Mutating a minibinder against Shewanella NapF

The target was the ferredoxin-type protein NapF from an unclassified Shewanella: MAIDAQKRRLFRRQPSSSIRPPYSRTDADFTDLCNRCQLCIPTCDTGILIAGDGGFVEVDFTKGECTFCGKCQQVCEAPVFNPEQAKPWSHLAVVAHHCLAFEGVMCQTCRDNCDVTAIRFDLHAKPAPTPHINPDLCNGCGACVASCPVQAITMKVPTSTD

The starting design was an 89-residue minibinder: GNHLMKVLVFELEEDKLTKIKVPPIELSKSLSEAEKETREKALEIIKELNLNEFSKNLRLFQFGNGTQIFRGESKDGKKFLIIAVQEPQ

Here is the predicted structure of the unmutated complex.
Amino acid sequence: MAIDAQKRRLFRRQPSSSIRPPYSRTDADFTDLCNRCQLCIPTCDTGILIAGDGGFVEVDFTKGECTFCGKCQQVCEAPVFNPEQAKPWSHLAVVAHHCLAFEGVMCQTCRDNCDVTAIRFDLHAKPAPTPHINPDLCNGCGACVASCPVQAITMKVPTSTD
Amino acid sequence: GNHLMKVLVFELEEDKLTKIKVPPIELSKSLSEAEKETREKALEIIKELNLNEFSKNLRLFQFGNGTQIFRGESKDGKKFLIIAVQEPQ
Repeated sequence: MAIDAQKRRLFRRQPSSSIRPPYSRTDADFTDLCNRCQLCIPTCDTGILIAGDGGFVEVDFTKGECTFCGKCQQVCEAPVFNPEQAKPWSHLAVVAHHCLAFEGVMCQTCRDNCDVTAIRFDLHAKPAPTPHINPDLCNGCGACVASCPVQAITMKVPTSTD
Repeated sequence: GNHLMKVLVFELEEDKLTKIKVPPIELSKSLSEAEKETREKALEIIKELNLNEFSKNLRLFQFGNGTQIFRGESKDGKKFLIIAVQEPQ
């Protein structure tokens, strides 16, 4: 039995977990607006845009960071972007429990790669200083995700704000 | 001098680190000056842990405090970290 495209959308569990290019509209379903032309993918200089489920573009921060260059927006002919949004994304960096600091390793790689200085280390934490993300400063660029040697940082939408 | 480096070895799964005990390792120079020596010791540790099918593509992460992390993968897909830090005085 063949599953048409509309039924395939109904069987997917994670449309809100897919990260779209920066300043993608949050007031509409991205898959209703994006025409899947994928022109944005080759234009991304850091190579973080990939073809996701259904051919809709996603961001993979394990490949690198967003530099906010705007090239994906410039080539897009679909109404998926709202550059007047206050933030490029709703997600924030979240540090998982397997961060090396919890094993006593003094690793500050995430702070060293954060251009907006959103990452502060608690110098009183044991066994080593631990990172804390300032949600007001984090722009979701993914530099800390790509640089983490143990992949302990992911991008998640805060549940308490929705 | 007698400089002891703290060497930590972990197996990395998607969301878990499992620490592997290793004997103390002595380096002849600081990590910032002895990258080649540290890489050679990392390969020796890999052999001693019976990871002979380990990938030769080791990734090095270097930090301003002299910490070095080598990340590698065995042929059966297990990921490992070898972390060398200078012990504080």

The site comprised two stretches of NapF loop and helix, His97 to Asp112 and Ser147 to Gln151, mixing nonpolar residues such as Leu100, Val105, Pro149 and Val150 with polar ones. Below, residues numbered 97 or higher are NapF's, and the rest are the binder's. All structures and changes in binding were computed, and none was checked by experiment. Each variant was built on the incumbent, the best design up to that point.

The first variant was Leu12→Tyr + Asp15→Glu + Ile83→Glu. Leu12 had rested on Val150 and Ile83 on Leu100 and Val105, while Asp15 grazed His98. This binder was predicted to bind far less avidly than the starting design. It could not be placed reliably, but a charge facing nonpolar residues was a plausible liability.

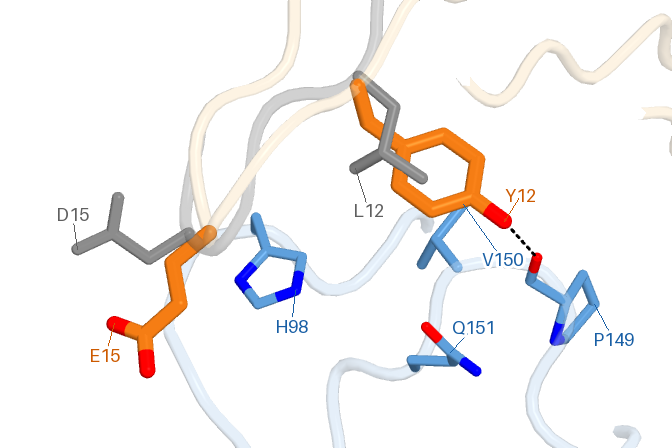
Leu12→Tyr and Asp15→Glu near His98, Val150 and Gln151, with old side chains gray, new ones orange and target residues blue. Only one of the repeated predictions is pictured each time, with dashes for its possible hydrogen bonds; the text counts only contacts that most of the models share.

Phe63→Gly removed a ring on strand 4 that had lain against Cys107. The modelled interaction gained greatly in strength, and the variant became the incumbent. Gly63 only brushed NapF, but Gly64 formed a backbone-to-backbone hydrogen bond with Met106, Phe61 reached Ser147, and Asp15 settled on His98. The ring had probably hindered the main chain's approach.

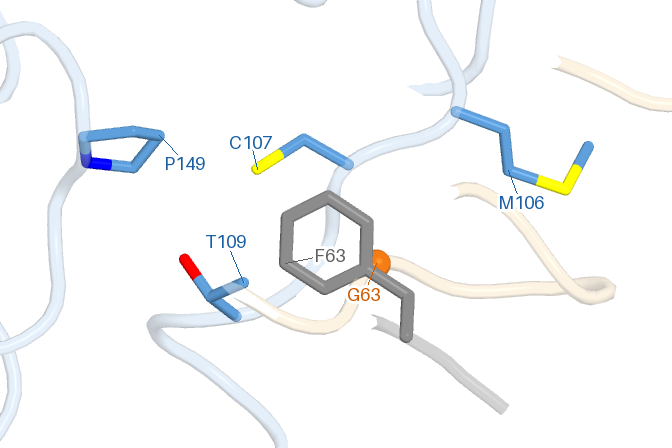
Phe63→Gly beside Met106, Cys107, Thr109 and Pro149.

In Lys6→Glu + Gln62→Ser + Phe80→Ser, only Gln62 had touched NapF, lightly, at Cys107 and Thr109. The predicted interaction benefited greatly, and all three mutations were carried forward. Ser62 made a backbone hydrogen bond to Thr109, Leu8 and Phe10 gained Val105, and Leu17 gained Leu100, although Gly64 lost its backbone bonds. Glu6 and Ser80 made no lasting contact, so any contribution from them was presumably indirect; no single mutation could be credited.

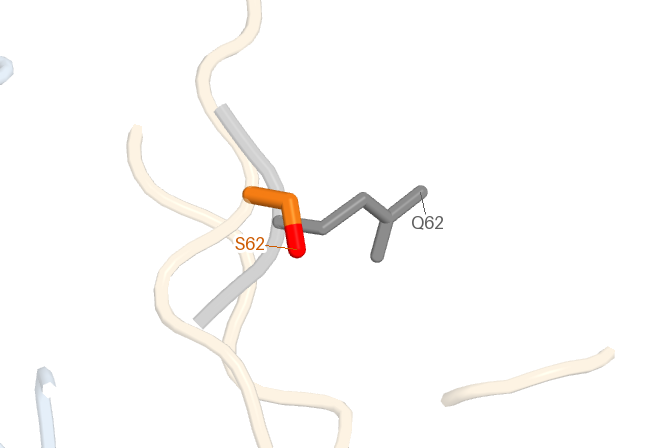
Gln62→Ser in close-up.

Leu8→Trp + Phe10→Arg + Gly64→Asp came next. Leu8 had covered Gly104 and Val105, Phe10 had covered Leu100, Glu103 and Val105, and Gly64 had skimmed Met106, Thr109 and Asp112. The binder was expected to bind far less avidly than the incumbent. Trp8 took over Phe10's partners, Arg10 hydrogen-bonded to His98 and Gln151, and Asp64 to Met106 and Gln108. These bonds apparently did not compensate for Leu12 leaving Val150 and Leu17 leaving Leu100.

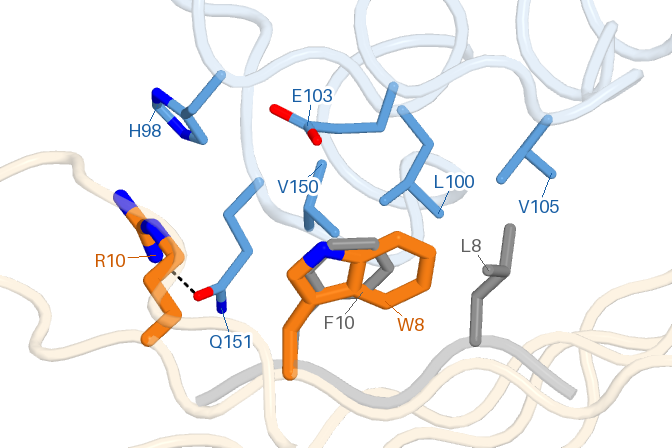
Phe10→Arg and Leu8→Trp near His98, Leu100, Val105 and Gln151, with the old binder superposed on the new pose.

Leu8→Ala + Leu12→Ser + Asp15→Ala shortened side chains that had met Gly104 and Val105, Val150, and His98, respectively. The computed interaction lost much of its strength. Ala15 still touched His98, but Ala8 and Ser12 lost their packing, and the binder shifted, pulling Phe10 off its patch. The leucines had likely helped to seat strand 1.

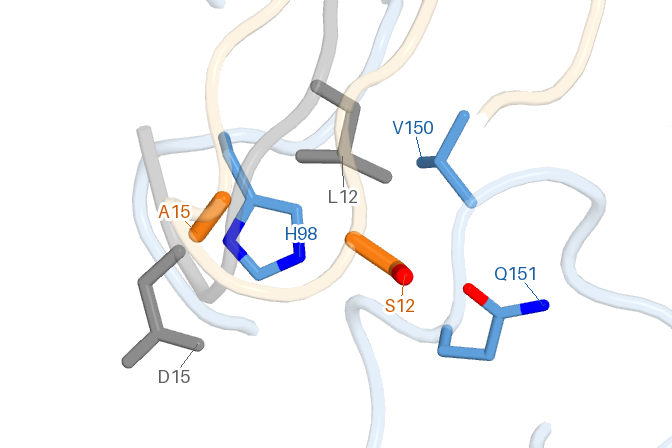
Asp15→Ala and Leu12→Ser near His98, Val150 and Gln151.

In Leu12→Ala + Leu17→Ile + Gln86→Lys, Leu12 had contacted Val150, Leu17 had contacted His98 and Leu100, and Gln86 had bonded to the Gly104 and Met106 backbone. The predicted interaction suffered badly. Ala12 scarcely reached Val150, Ile17 traded Leu100 for Glu103 and Val150, and Lys86 kept only the Gly104 bond. The binder moved and lost hydrogen bonds from Ser62, Gly63 and Thr67, perhaps partly for want of support at position 12.

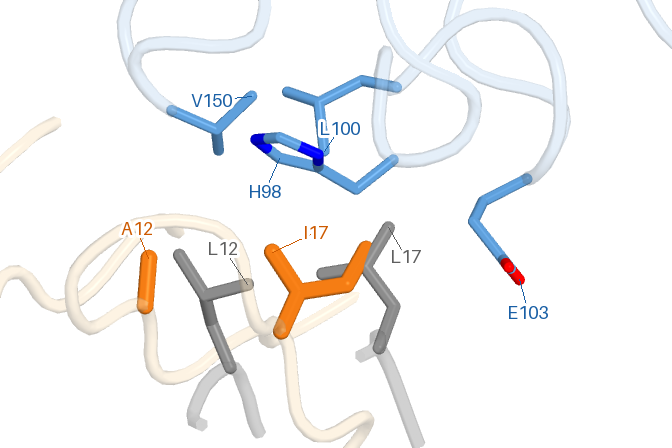
Leu17→Ile and Leu12→Ala near His98, Leu100, Glu103 and Val150.

Leu12→Arg + Thr67→Asn + Ile69→Ser altered the contact with Val150 and two strand 5 residues: Thr67, bonded to the Met106 backbone, and Ile69, lodged against Leu100, Cys107 and Pro149. Far less avid binding was predicted. Asn67 preserved its bond, but Arg12 turned to Gln151, Ser69 hardly touched NapF, and the binder slid. Loss of nonpolar packing was the likely cause.

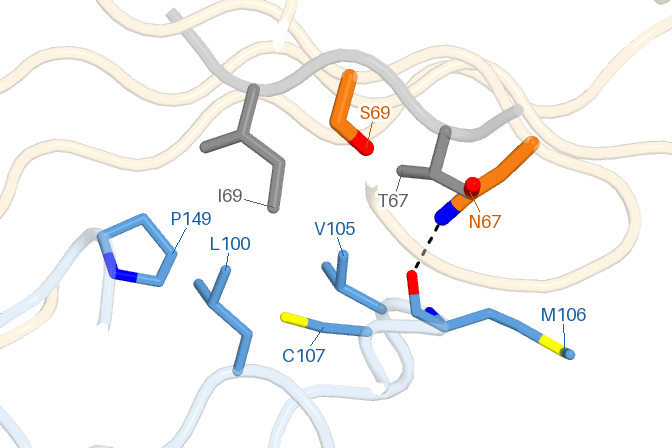
Ile69→Ser and Thr67→Asn near Leu100, Met106, Cys107 and Pro149.

Phe10→Leu + Phe61→Gln + Gln86→Glu replaced the ring over Leu100, Glu103 and Val105, the ring on Pro149, and the amide bonded to Gly104 and Met106. The modelled interaction lost strength against the incumbent. Gln61 stayed on Pro149, but Leu10 retained only Leu100 and Glu86 lost the Gly104 bond. A new salt bridge from Lys19 to Glu103 seemingly could not offset these losses.

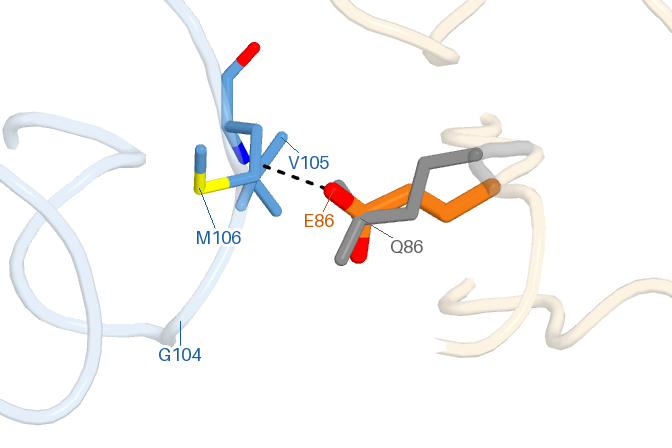
Gln86→Glu beside Gly104, Val105 and Met106.

Gly63→Glu + Ile69→Thr + Arg71→Phe followed. Gly63 had paired with the Gln108 backbone, Ile69 had touched Leu100, Cys107 and Pro149, and Arg71 had hydrogen-bonded to Gln151 and the Pro149 backbone. The computed interaction suffered severely. Glu63 and Thr69 made no stable contact, Phe71 merely grazed Pro149, and the Ser62 and Thr67 bonds disappeared. A smaller, more polar residue at 69 may have undermined the central packing, though its effect was not isolated.

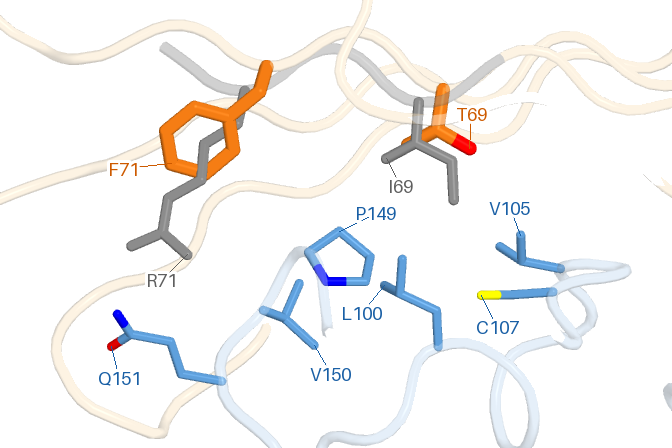
Ile69→Thr and Arg71→Phe near Leu100, Cys107, Pro149 and Gln151.

Phe61→Leu exchanged the ring on Pro149 for an aliphatic group. The binder was expected to bind about as avidly as the incumbent, which was retained. Leu61 still lay on Pro149, suggesting that aromaticity was unnecessary, and the Gly63 bond to Gln108 went without evident cost.

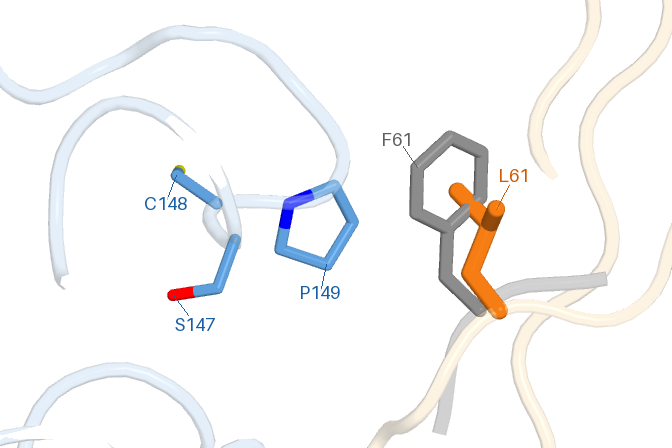
Phe61→Leu beside Ser147, Cys148 and Pro149.

Arg71→Asn shortened the side chain bonded to Pro149 and Gln151. The interaction roughly kept its predicted strength, so the incumbent stayed. Asn71 held the Pro149 backbone bond, implying that the charge and the Gln151 bond were dispensable.

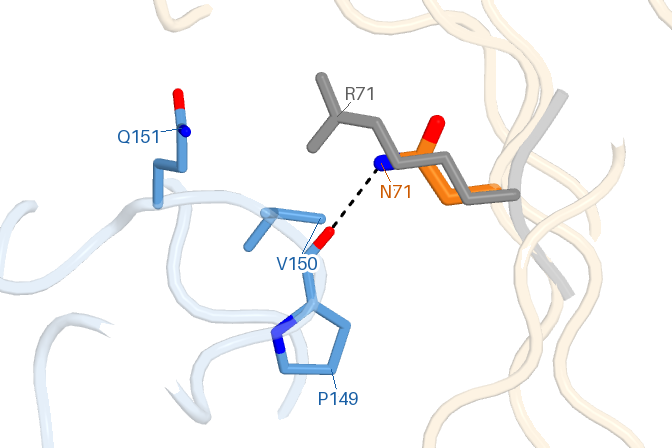
Arg71→Asn beside Pro149, Val150 and Gln151.

Leu8→Phe enlarged the residue lying over Gly104 and Val105. The modelled interaction was essentially unaffected, and the mutation was not kept. The ring touched the same two residues, apparently finding nothing more to cover.

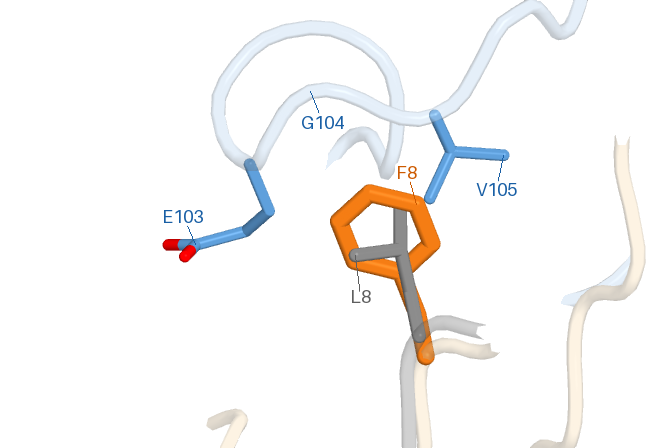
Leu8→Phe beside Glu103, Gly104 and Val105.

Phe10→Ile + Leu12→Ile + Gln89→Asp changed the strand 1 residues on the Leu100 patch and Val150, plus the terminal residue on Met106. The binder was predicted to bind less avidly than the incumbent. Ile12 held Val150, but Ile10 kept only Glu103, Asp89 let go, and both Leu17 and Ile69 lost Leu100. Uncovering Leu100 probably contributed.

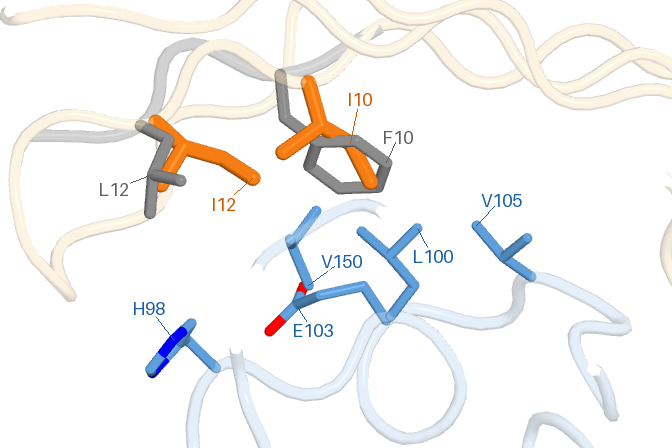
Phe10→Ile and Leu12→Ile near Leu100, Glu103, Val105 and Val150.

In Phe10→Tyr + Lys19→Arg + Gly63→Glu, Phe10 had spanned Leu100, Glu103 and Val105, Lys19 had brushed Glu103, and Gly63 had bonded to Gln108. The computed interaction kept about the same strength, leaving the incumbent in place. Tyr10 retained Leu100 and Glu103, Arg19 and Glu63 made no persistent contact, and Ser62 and Asn65 leaned on Thr109 and Gln108. An aromatic ring thus seemed to serve at 10, and glycine was not essential at 63.

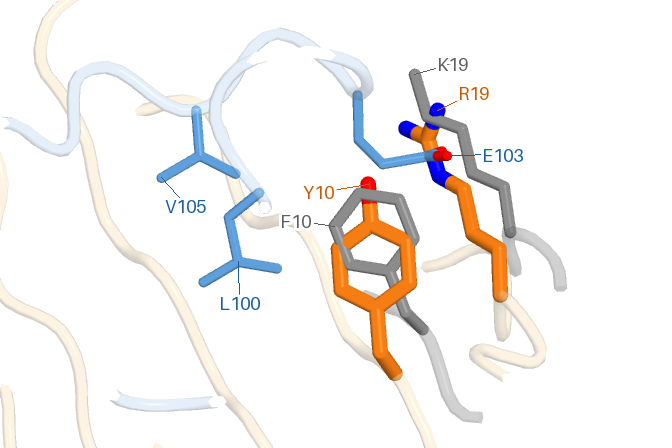
Phe10→Tyr and Lys19→Arg near Leu100, Glu103 and Val105.

Leu8→Met put an unbranched chain where leucine had met Gly104 and Val105. The predicted interaction was little affected, and leucine stayed. Methionine made the same contacts, suggesting that this position accepted various sizeable nonpolar groups.

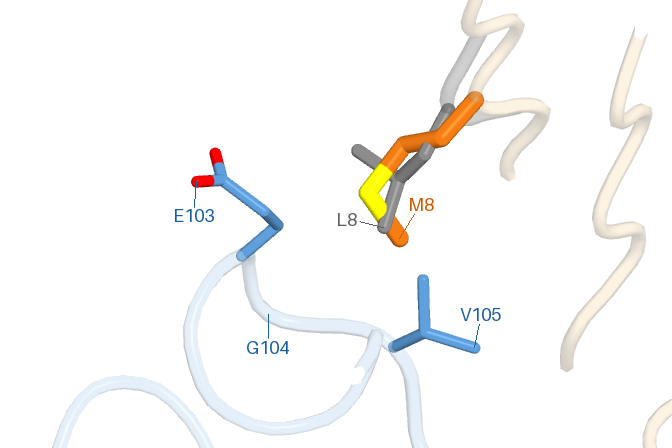
Leu8→Met beside Glu103, Gly104 and Val105.

In Phe10→Gln + Ile69→Leu + Ala84→Lys, Phe10 and Ile69 had shared Leu100 among their partners, and Ala84 had sat against Val105. Much less avid binding was predicted. The binder shifted: Gln10 went to Val150, which Leu12 left, Leu69 kept only Pro149, and Lys84 bonded to the Met106 backbone. Ser62 and Gly63 lost their bonds. Polar groups had probably disrupted the nonpolar centre, although the three effects could not be separated.

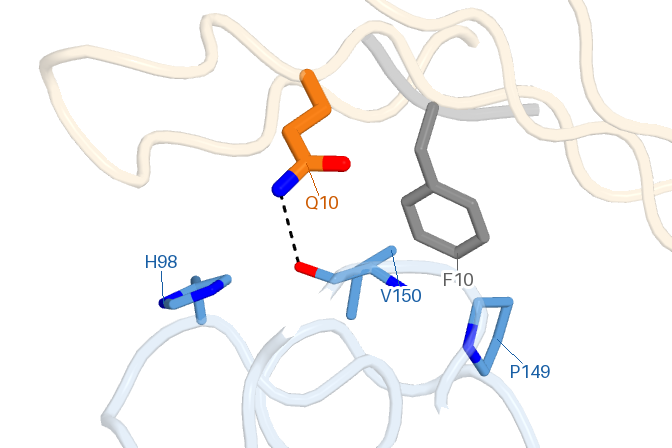
Phe10→Gln near His98, Pro149 and Val150, with the old binder superposed on the new pose.

The best design, predicted to bind far more strongly than the start, carried Lys6→Glu + Gln62→Ser + Phe63→Gly + Phe80→Ser: GNHLMEVLVFELEEDKLTKIKVPPIELSKSLSEAEKETREKALEIIKELNLNEFSKNLRLFSGGNGTQIFRGESKDGKKSLIIAVQEPQ

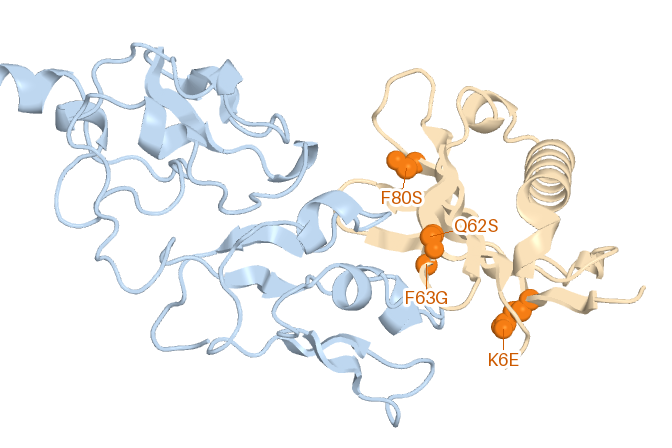
The final complex, with NapF pale blue, the binder pale orange and side chains differing from the start as orange spheres.

The predictions favored a nonpolar cover over NapF's Leu100, Val105, Pro149 and Val150. That meant an aromatic ring at binder position 10, leucine at 12, isoleucine at 69, leucine, phenylalanine or methionine at 8, and phenylalanine or leucine at 61, supported by Leu17, Ile82 and Ala84. Around this centre they favored hydrogen bonds involving the main chain, from Ser62, Thr67, Gln86 and either arginine or asparagine at 71. They disfavored phenylalanine at 63 and, judging from combined mutations, small or polar replacements for the nonpolar residues at 10, 12 and 69, even when these brought new hydrogen bonds.